The target is the chaperone NapD from Dyella.

Target sequence: MSDVHAPRPGAPARDEHHISSLVVLHRPEATDALKAFVDHRPALDIAVQGDCRCVMVCETDSQRAVMDHIDALEALPGVINVSLIYHHVEPRAVMDDVMETGATPRGTDA

Starting minibinder sequence: SRNRERREKLRKRNQRIVEQAEKIFENSSDSFVRNFVKIFKKKTKKLSIKHKVLFMGKATKTAVQLGLIPKKMLELFLKLIQ

The two are predicted to dock like this:
Amino acid sequence: MSDVHAPRPGAPARDEHHISSLVVLHRPEATDALKAFVDHRPALDIAVQGDCRCVMVCETDSQRAVMDHIDALEALPGVINVSLIYHHVEPRAVMDDVMETGATPRGTDA
Amino acid sequence: SRNRERREKLRKRNQRIVEQAEKIFENSSDSFVRNFVKIFKKKTKKLSIKHKVLFMGKATKTAVQLGLIPKKMLELFLKLIQ
């Protein structure tokens, strides 16, 4: 039995870190459903909730994941639209290293 | 080295900005502001301190423009970064 053997197709050694903020415009009656939806998704949190709109923060490993969350939010009854307001991408493992070793730079006199 | 000292000075400045902003927001009488900063801290833990300042500024501006938190919160944040 090995017709499909994909141990971890989404677990490369280097993932991107995506932080996004979204504005969700919705009917007031959708608020509880929206909160329940977000409670089920660790990537999403409501930062501030108004009567008919809220600001969410979304933390994901990829651009596709951000877009998938937006699509799912837009599909909820009572959600009017979802706007991506800010999107930052950070490489996962770059900042742990000393960026300059000093011994073998691309320049000679660094 | 001098470059390390310069980067450390900038990092300390940005760290002070974030700490001061978080303290102001956490002590706000407005529960929307307190929840906003709670979620902000949770979601930005992995960001460098420079990007925390940038993200916080942009997210605060958006929330104010939408009328979800008081305009004075943006004014206070902007004073910290000048």

All structures and outcomes described here come from computed predictions, and none has been measured.

## Design 1: positions 35 and 51

Two binder replacements, N to W at position 35 and H to Y at position 51, leave predicted affinity about the same. In helix 2, N35 hydrogen bonds to the backbone of target A47, while W35 bonds to the backbone of target I46 and rests against A47. In helix 3, Y51 touches target H88 as H51 does. Both positions seem to keep their roles, and the starting design remains the running best.

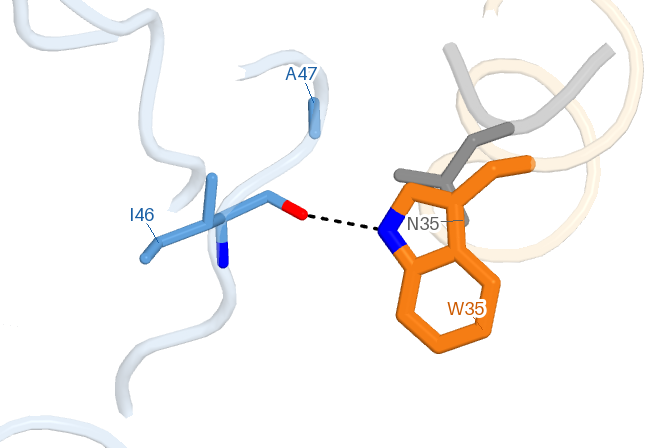
N to W at position 35 beside target I46 and A47, with the old side chain gray, the new one orange and target residues blue. Throughout, dashed lines are the polar contacts of just the one model drawn; a bond that most other predictions lack is treated as absent in the text.

## Design 2: position 36

Replacing F to R at position 36 is predicted to impair binding. F36, in helix 2, lies against target A47 and V48 and shares a backbone hydrogen bond with A47. The variant cannot be placed reliably, but a charged side chain probably suits this nonpolar patch poorly.

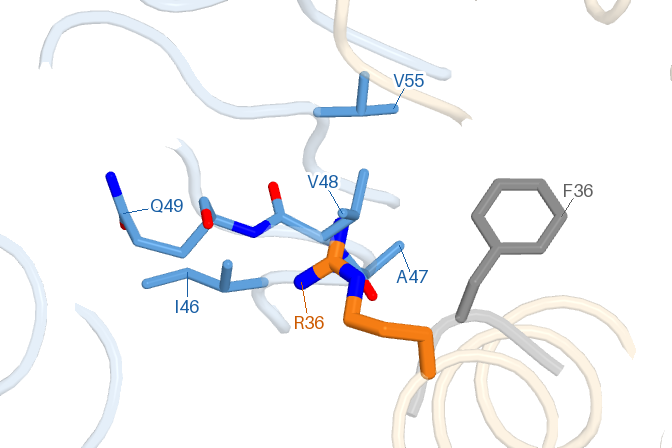
F to R at position 36, overlaid on the earlier pose, near target A47, V48 and V55.

## Design 3: positions 32, 39, 55 and 62

This design combines F to L at position 32, I to N at position 39, F to Y at position 55 and T to W at position 62. Predicted affinity falls. The original residues span helices 2 and 3, touching target V48, A47, I19 and I85 respectively, among others. The new arrangement is uncertain, and no single replacement can be blamed.

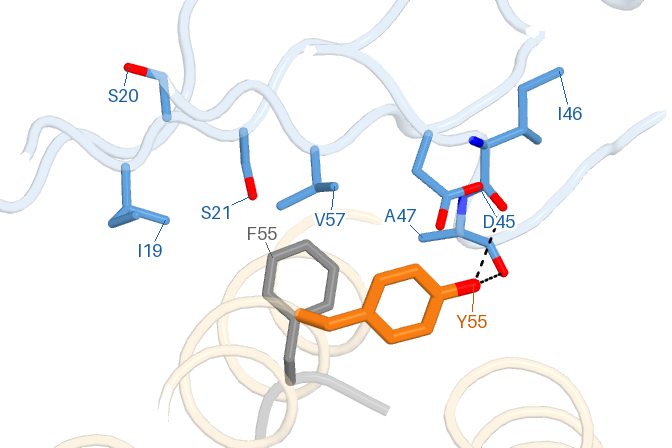
F to Y at position 55, with target I19, S20, S21 and V57.

## Design 4: position 39

I to A at position 39 is computed to be unfavorable. From helix 2, I39 covers target D45, I46 and A47. Alanine is probably too short to cover that stretch, although its contacts remain unresolved.

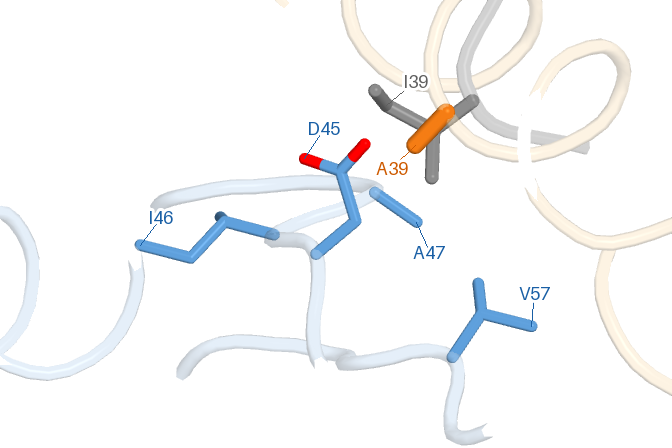
I to A at position 39, with target D45, I46, A47 and V57.

## Design 5: position 63

With A to W at position 63, predicted affinity falls. A63, in helix 3, only grazes target V48 and V55. The variant has no dependable placement, perhaps because the gap is too small for tryptophan.

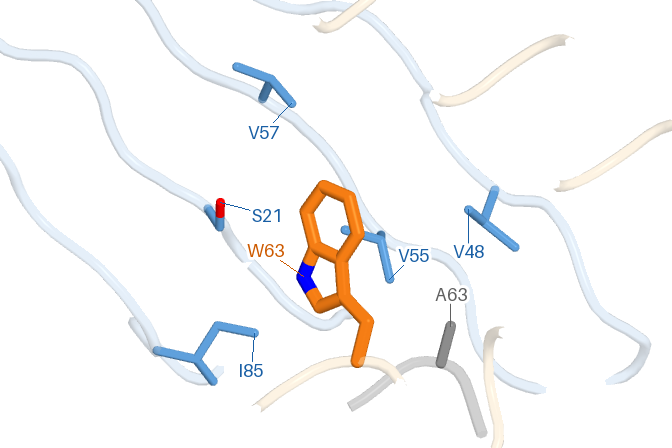
A to W at position 63, near target V48, V55 and V57.

## Design 6: positions 42, 55, 63 and 68

Together, K to H at position 42, F to R at position 55, A to I at position 63 and L to W at position 68 are predicted to impair binding. In the running best, K42 forms a salt bridge with target D45, F55 sits among target I19, V57 and Y86, and A63 and L68 lie near target V48. With the new contacts unknown, a weakened salt bridge, a buried charge and crowding are all plausible causes.

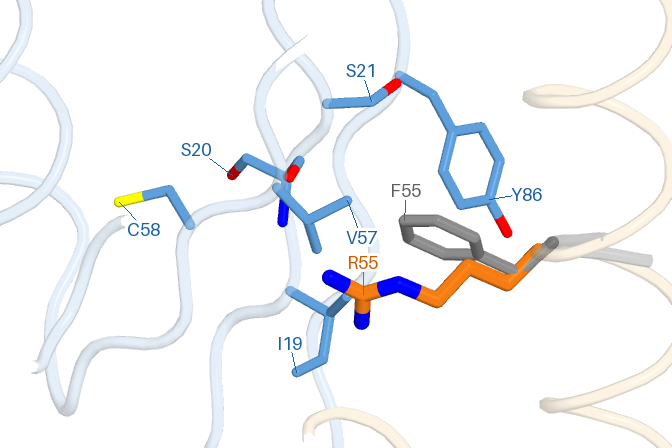
F to R at position 55, overlaid on the earlier pose, with target I19, V57 and Y86.

## Design 7: position 35

Predicted affinity falls with N to A at position 35. The modelled complex is uncertain, but alanine's side chain cannot reproduce the hydrogen bond from N35 to the backbone of target A47, which may explain the loss.

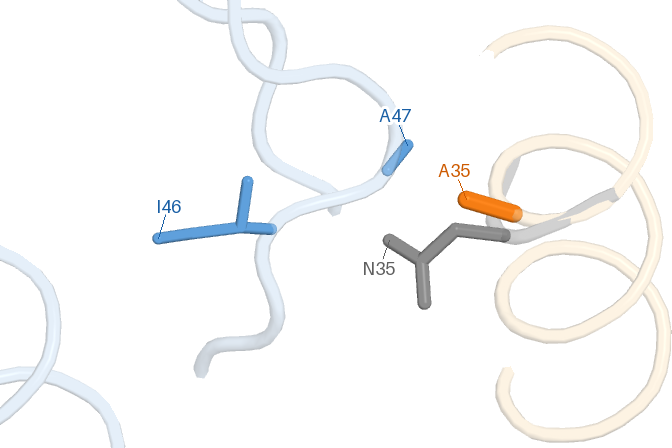
N to A at position 35, beside target I46 and A47.

## Design 8: position 68

L to Y at position 68 is computed to be unfavorable. L68, in the loop after helix 3, leans on target V48 and R53. A longer, rigid ring with a polar tip may fit there less well, though no reliable structure confirms this.

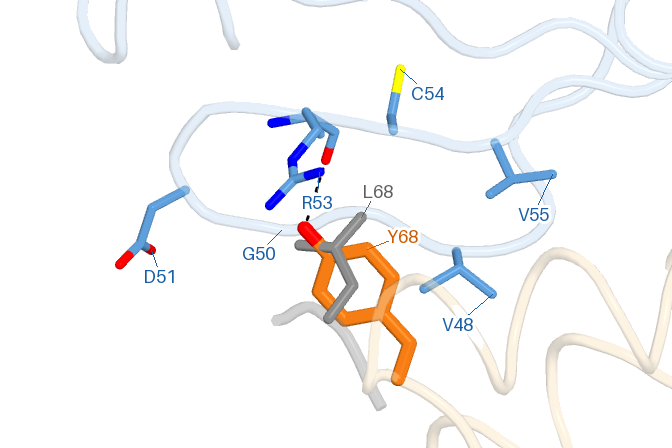
L to Y at position 68, near target V48, R53 and V55.

## Design 9: position 35

N to F at position 35 is predicted to impair binding. The variant's placement is unclear, but phenylalanine has no side-chain donor for the backbone of target I46 or A47. Asparagine and tryptophan have one and appear tolerated, while alanine and phenylalanine do not, suggesting that hydrogen bonding matters more here than size.

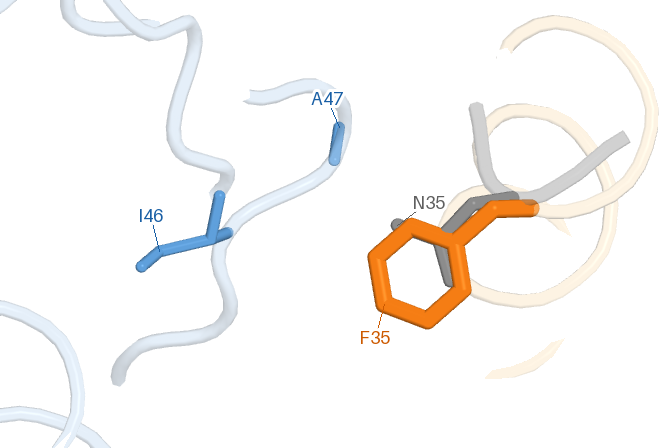
N to F at position 35, beside target I46 and A47.

## Design 10: positions 47 and 68

When L to R at position 47 accompanies L to E at position 68, predicted affinity falls. Both leucines sit in binder loops, L47 against target I19 and L68 against target V48 and R53. Charges may disrupt this nonpolar contact, but the new geometry is unresolved and the two effects cannot be separated.

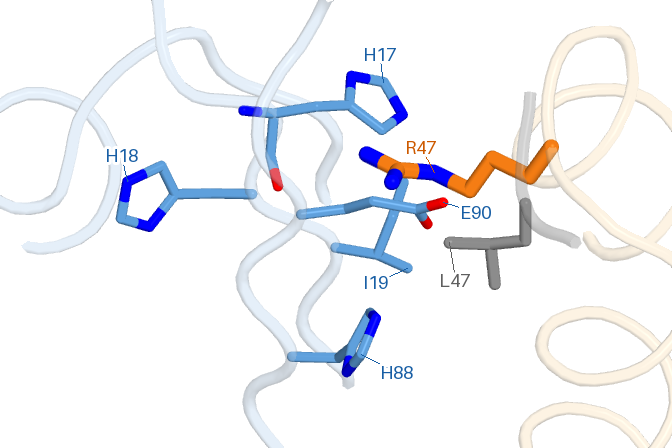
L to R at position 47, overlaid on the earlier pose, with target I19, H88 and E90.

## Design 11: position 48

S to Y at position 48 is computed to be unfavorable. This binder loop residue only brushes target E90, and the tyrosine variant yields no trustworthy complex. The contacts do not explain the result.

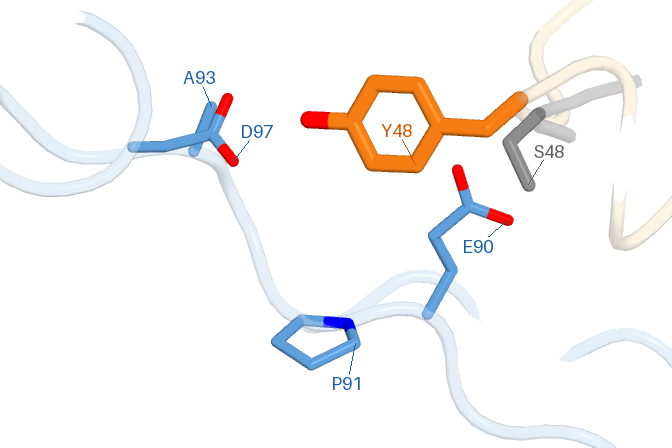
S to Y at position 48, near target E90, P91 and A93.

## Design 12: position 55

F to V at position 55 is predicted to impair binding. F55 reaches from helix 3 across target I19, S20, S21, V57 and Y86. Valine's contacts are uncertain, but it probably leaves much of this broad surface uncovered.

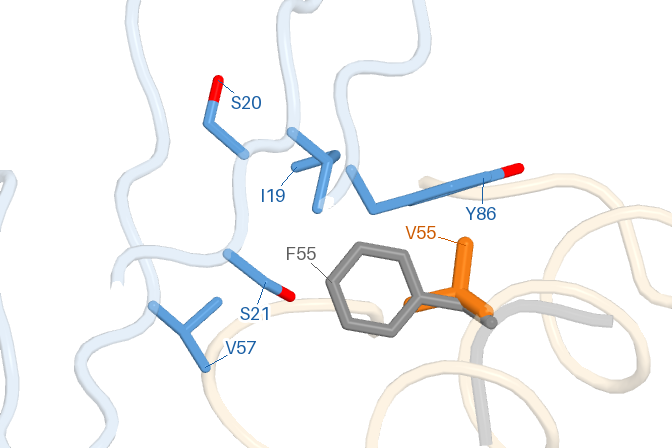
F to V at position 55, with target I19, S21, V57 and Y86.

## Design 13: position 43

With K to H at position 43, predicted affinity rises sharply. K43, in helix 2, forms a salt bridge with target D45 and hydrogen bonds to the backbone of target P42 and A43. H43 instead hydrogen bonds to target D45 and E59, while staying against D45 and V57. Its ring nitrogens seem well spaced to link these acidic groups. The gain comes despite binder K46 approaching the like charge of target R92. This design becomes the running best.

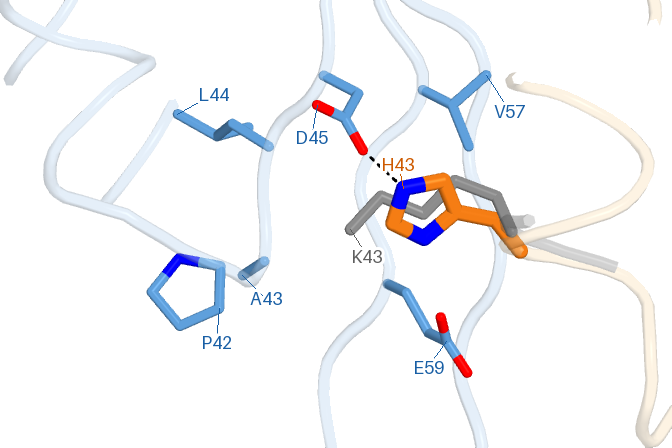
K to H at position 43, with target P42, A43, D45, V57 and E59.

## Design 14: position 32

F to N at position 32 is computed to be favorable, and it is carried forward. Either side chain touches target V48 from helix 2, while binder F36 now loses its own contact with V48. These changes offer no clear reason for the gain.

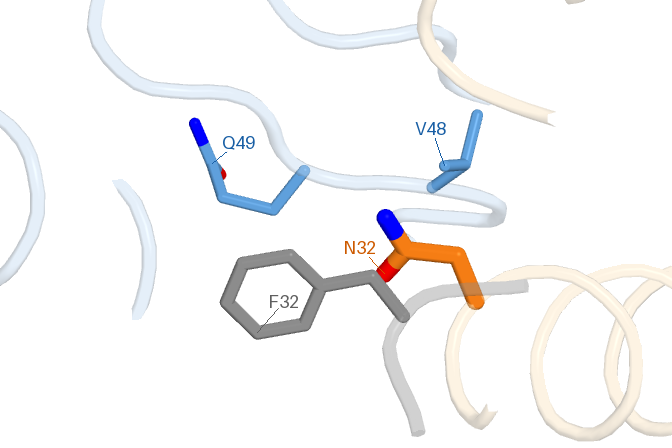
F to N at position 32, beside target V48 and Q49.

## Design 15: positions 35, 36, 55 and 66

The replacements are N to F at position 35, F to L at position 36, F to D at position 55 and L to S at position 66. Predicted affinity falls steeply. In the running best, N35 and F36 bond to the target backbone around A47, F55 covers the patch around target I19, and L66 meets target V23 and R53. The variant cannot be positioned with confidence. A lost donor, a charge on a nonpolar patch and reduced packing could each contribute.

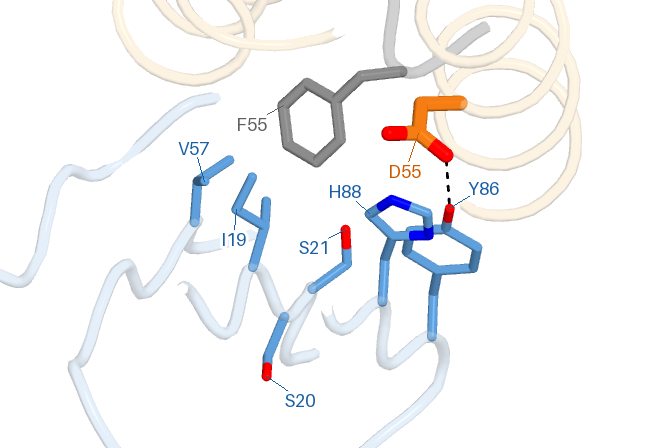
F to D at position 55, with target I19, V57, Y86 and H88.

## Design 16: positions 49 and 51

Pairing I to Q at position 49 with H to S at position 51 is predicted to improve binding, and both helix 3 replacements join the running best. Position 49 has no lasting target contact before or after. S51 still touches target H88 and adds hydrogen bonds to it and to target E90, while binder L66 gains a backbone hydrogen bond to target R53. The serine hydroxyl is a plausible contributor, but neither replacement is tested alone.

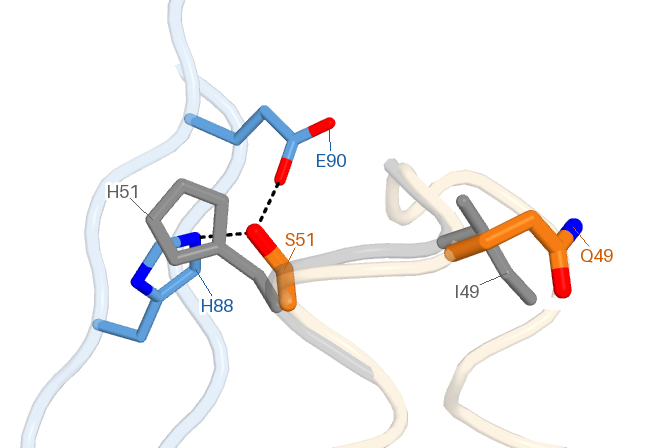
H to S at position 51 and I to Q at position 49, with the old binder overlaid on the new pose, near target H88 and E90.

## Design 17: position 36

On its own, F to L at position 36 is computed to be favorable, and it is kept. L36 preserves the backbone hydrogen bond with target A47 and regains contact with target V48. Binder N32 now bonds to the backbone of target Q49, and binder A63 settles against V48. A smaller side chain that stays nonpolar, unlike arginine, may let both helices sit closer to the target.

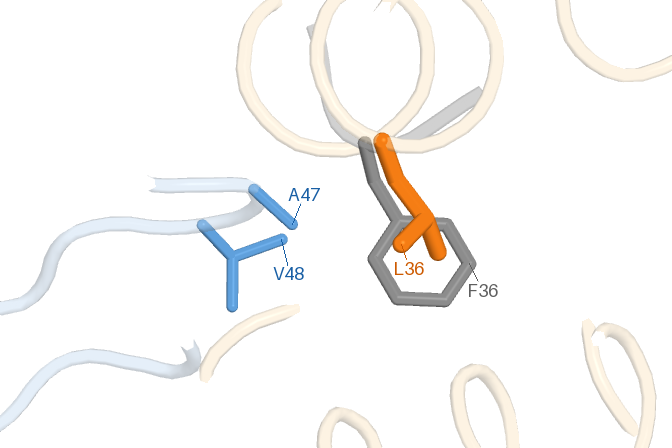
F to L at position 36, beside target A47 and V48.

## Design 18: position 63

A to F at position 63 is predicted to impair binding severely, so alanine stays. Where A63 touches only target V48, F63 also reaches target A47 and V55. However, binder L36 loses its bond to A47 and its contact with V48, and binder N32 loses its bond to target Q49. The ring seems to wedge helix 2 away, which would also fit the tryptophan result.

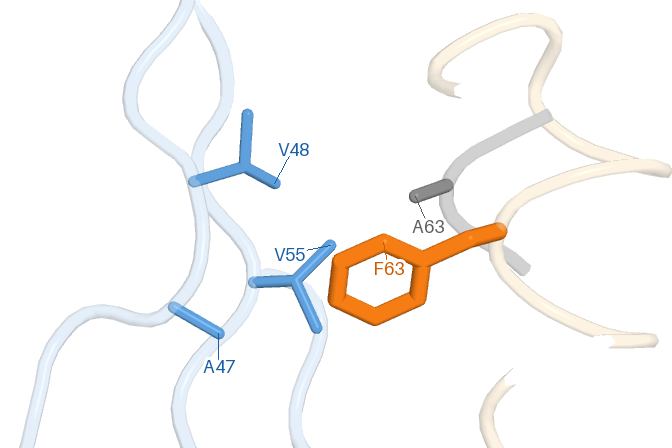
A to F at position 63, with target A47, V48 and V55.

## Design 19: positions 47, 55, 58 and 59

This design combines L to F at position 47, F to I at position 55, K to E at position 58 and A to L at position 59. Predicted affinity rises, and all are carried forward.

L47 touches target I19 and E90, and F47 extends this to target H17, H18 and H88. I55 keeps target I19 and gains H88, but gives up S20, V57 and Y86. E58 lies against target Y86, as K58 does. A59 scarcely reaches target S21, whereas L59 meets target V57, and binder T62 shifts from target I85 to V55. L59 may fill space left by the smaller residue at 55, support that valine lacks in design 12, but the gain belongs to the whole set.

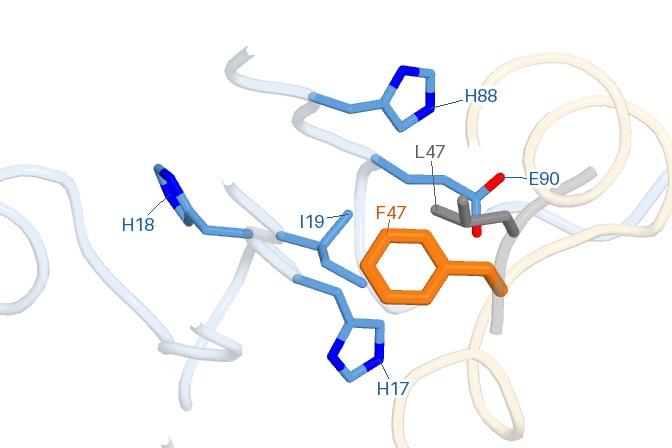
L to F at position 47, with target H17, H18, I19, H88 and E90.

## Overall best

Design 19 is the overall best, with a confidently modelled interface and predicted binding far better than that of the start.

Final sequence: SRNRERREKLRKRNQRIVEQAEKIFENSSDSNVRNLVKIFKKHTKKFSQKSKVLIMGELTKTAVQLGLIPKKMLELFLKLIQ

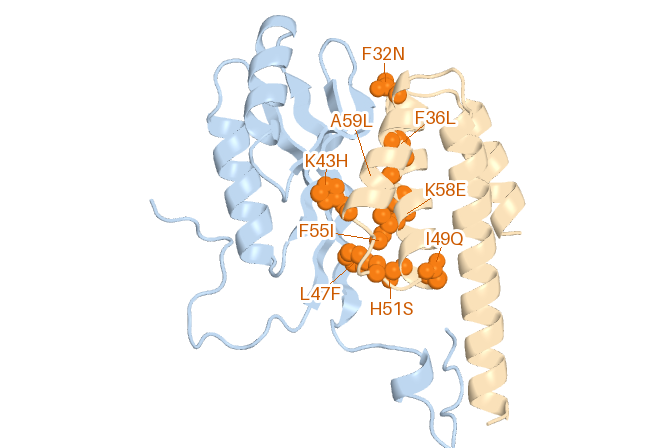
The whole final complex, with the target pale blue, the binder pale orange and side chains that differ from the start as orange spheres.

## What the predictions favor

Along target D45 to Q49, the predictions favor backbone hydrogen bonds supported by moderately sized nonpolar side chains: binder N32, a donor such as N35, and L36 and I39. Histidine at binder position 43, linking target D45 and E59, gives the largest predicted gain.

Around target I19, V57, H88 and E90, they favor nonpolar binder residues F47, I55 and L59 beside small hydrogen-bonding S48 and S51, although the replacements here are supported only in combination.

On the binder, the predictions argue against aromatic bulk at 63, tyrosine at 48 or 68, arginine at 36, losing the donor at 35, and shrinking 39 or 55 in isolation.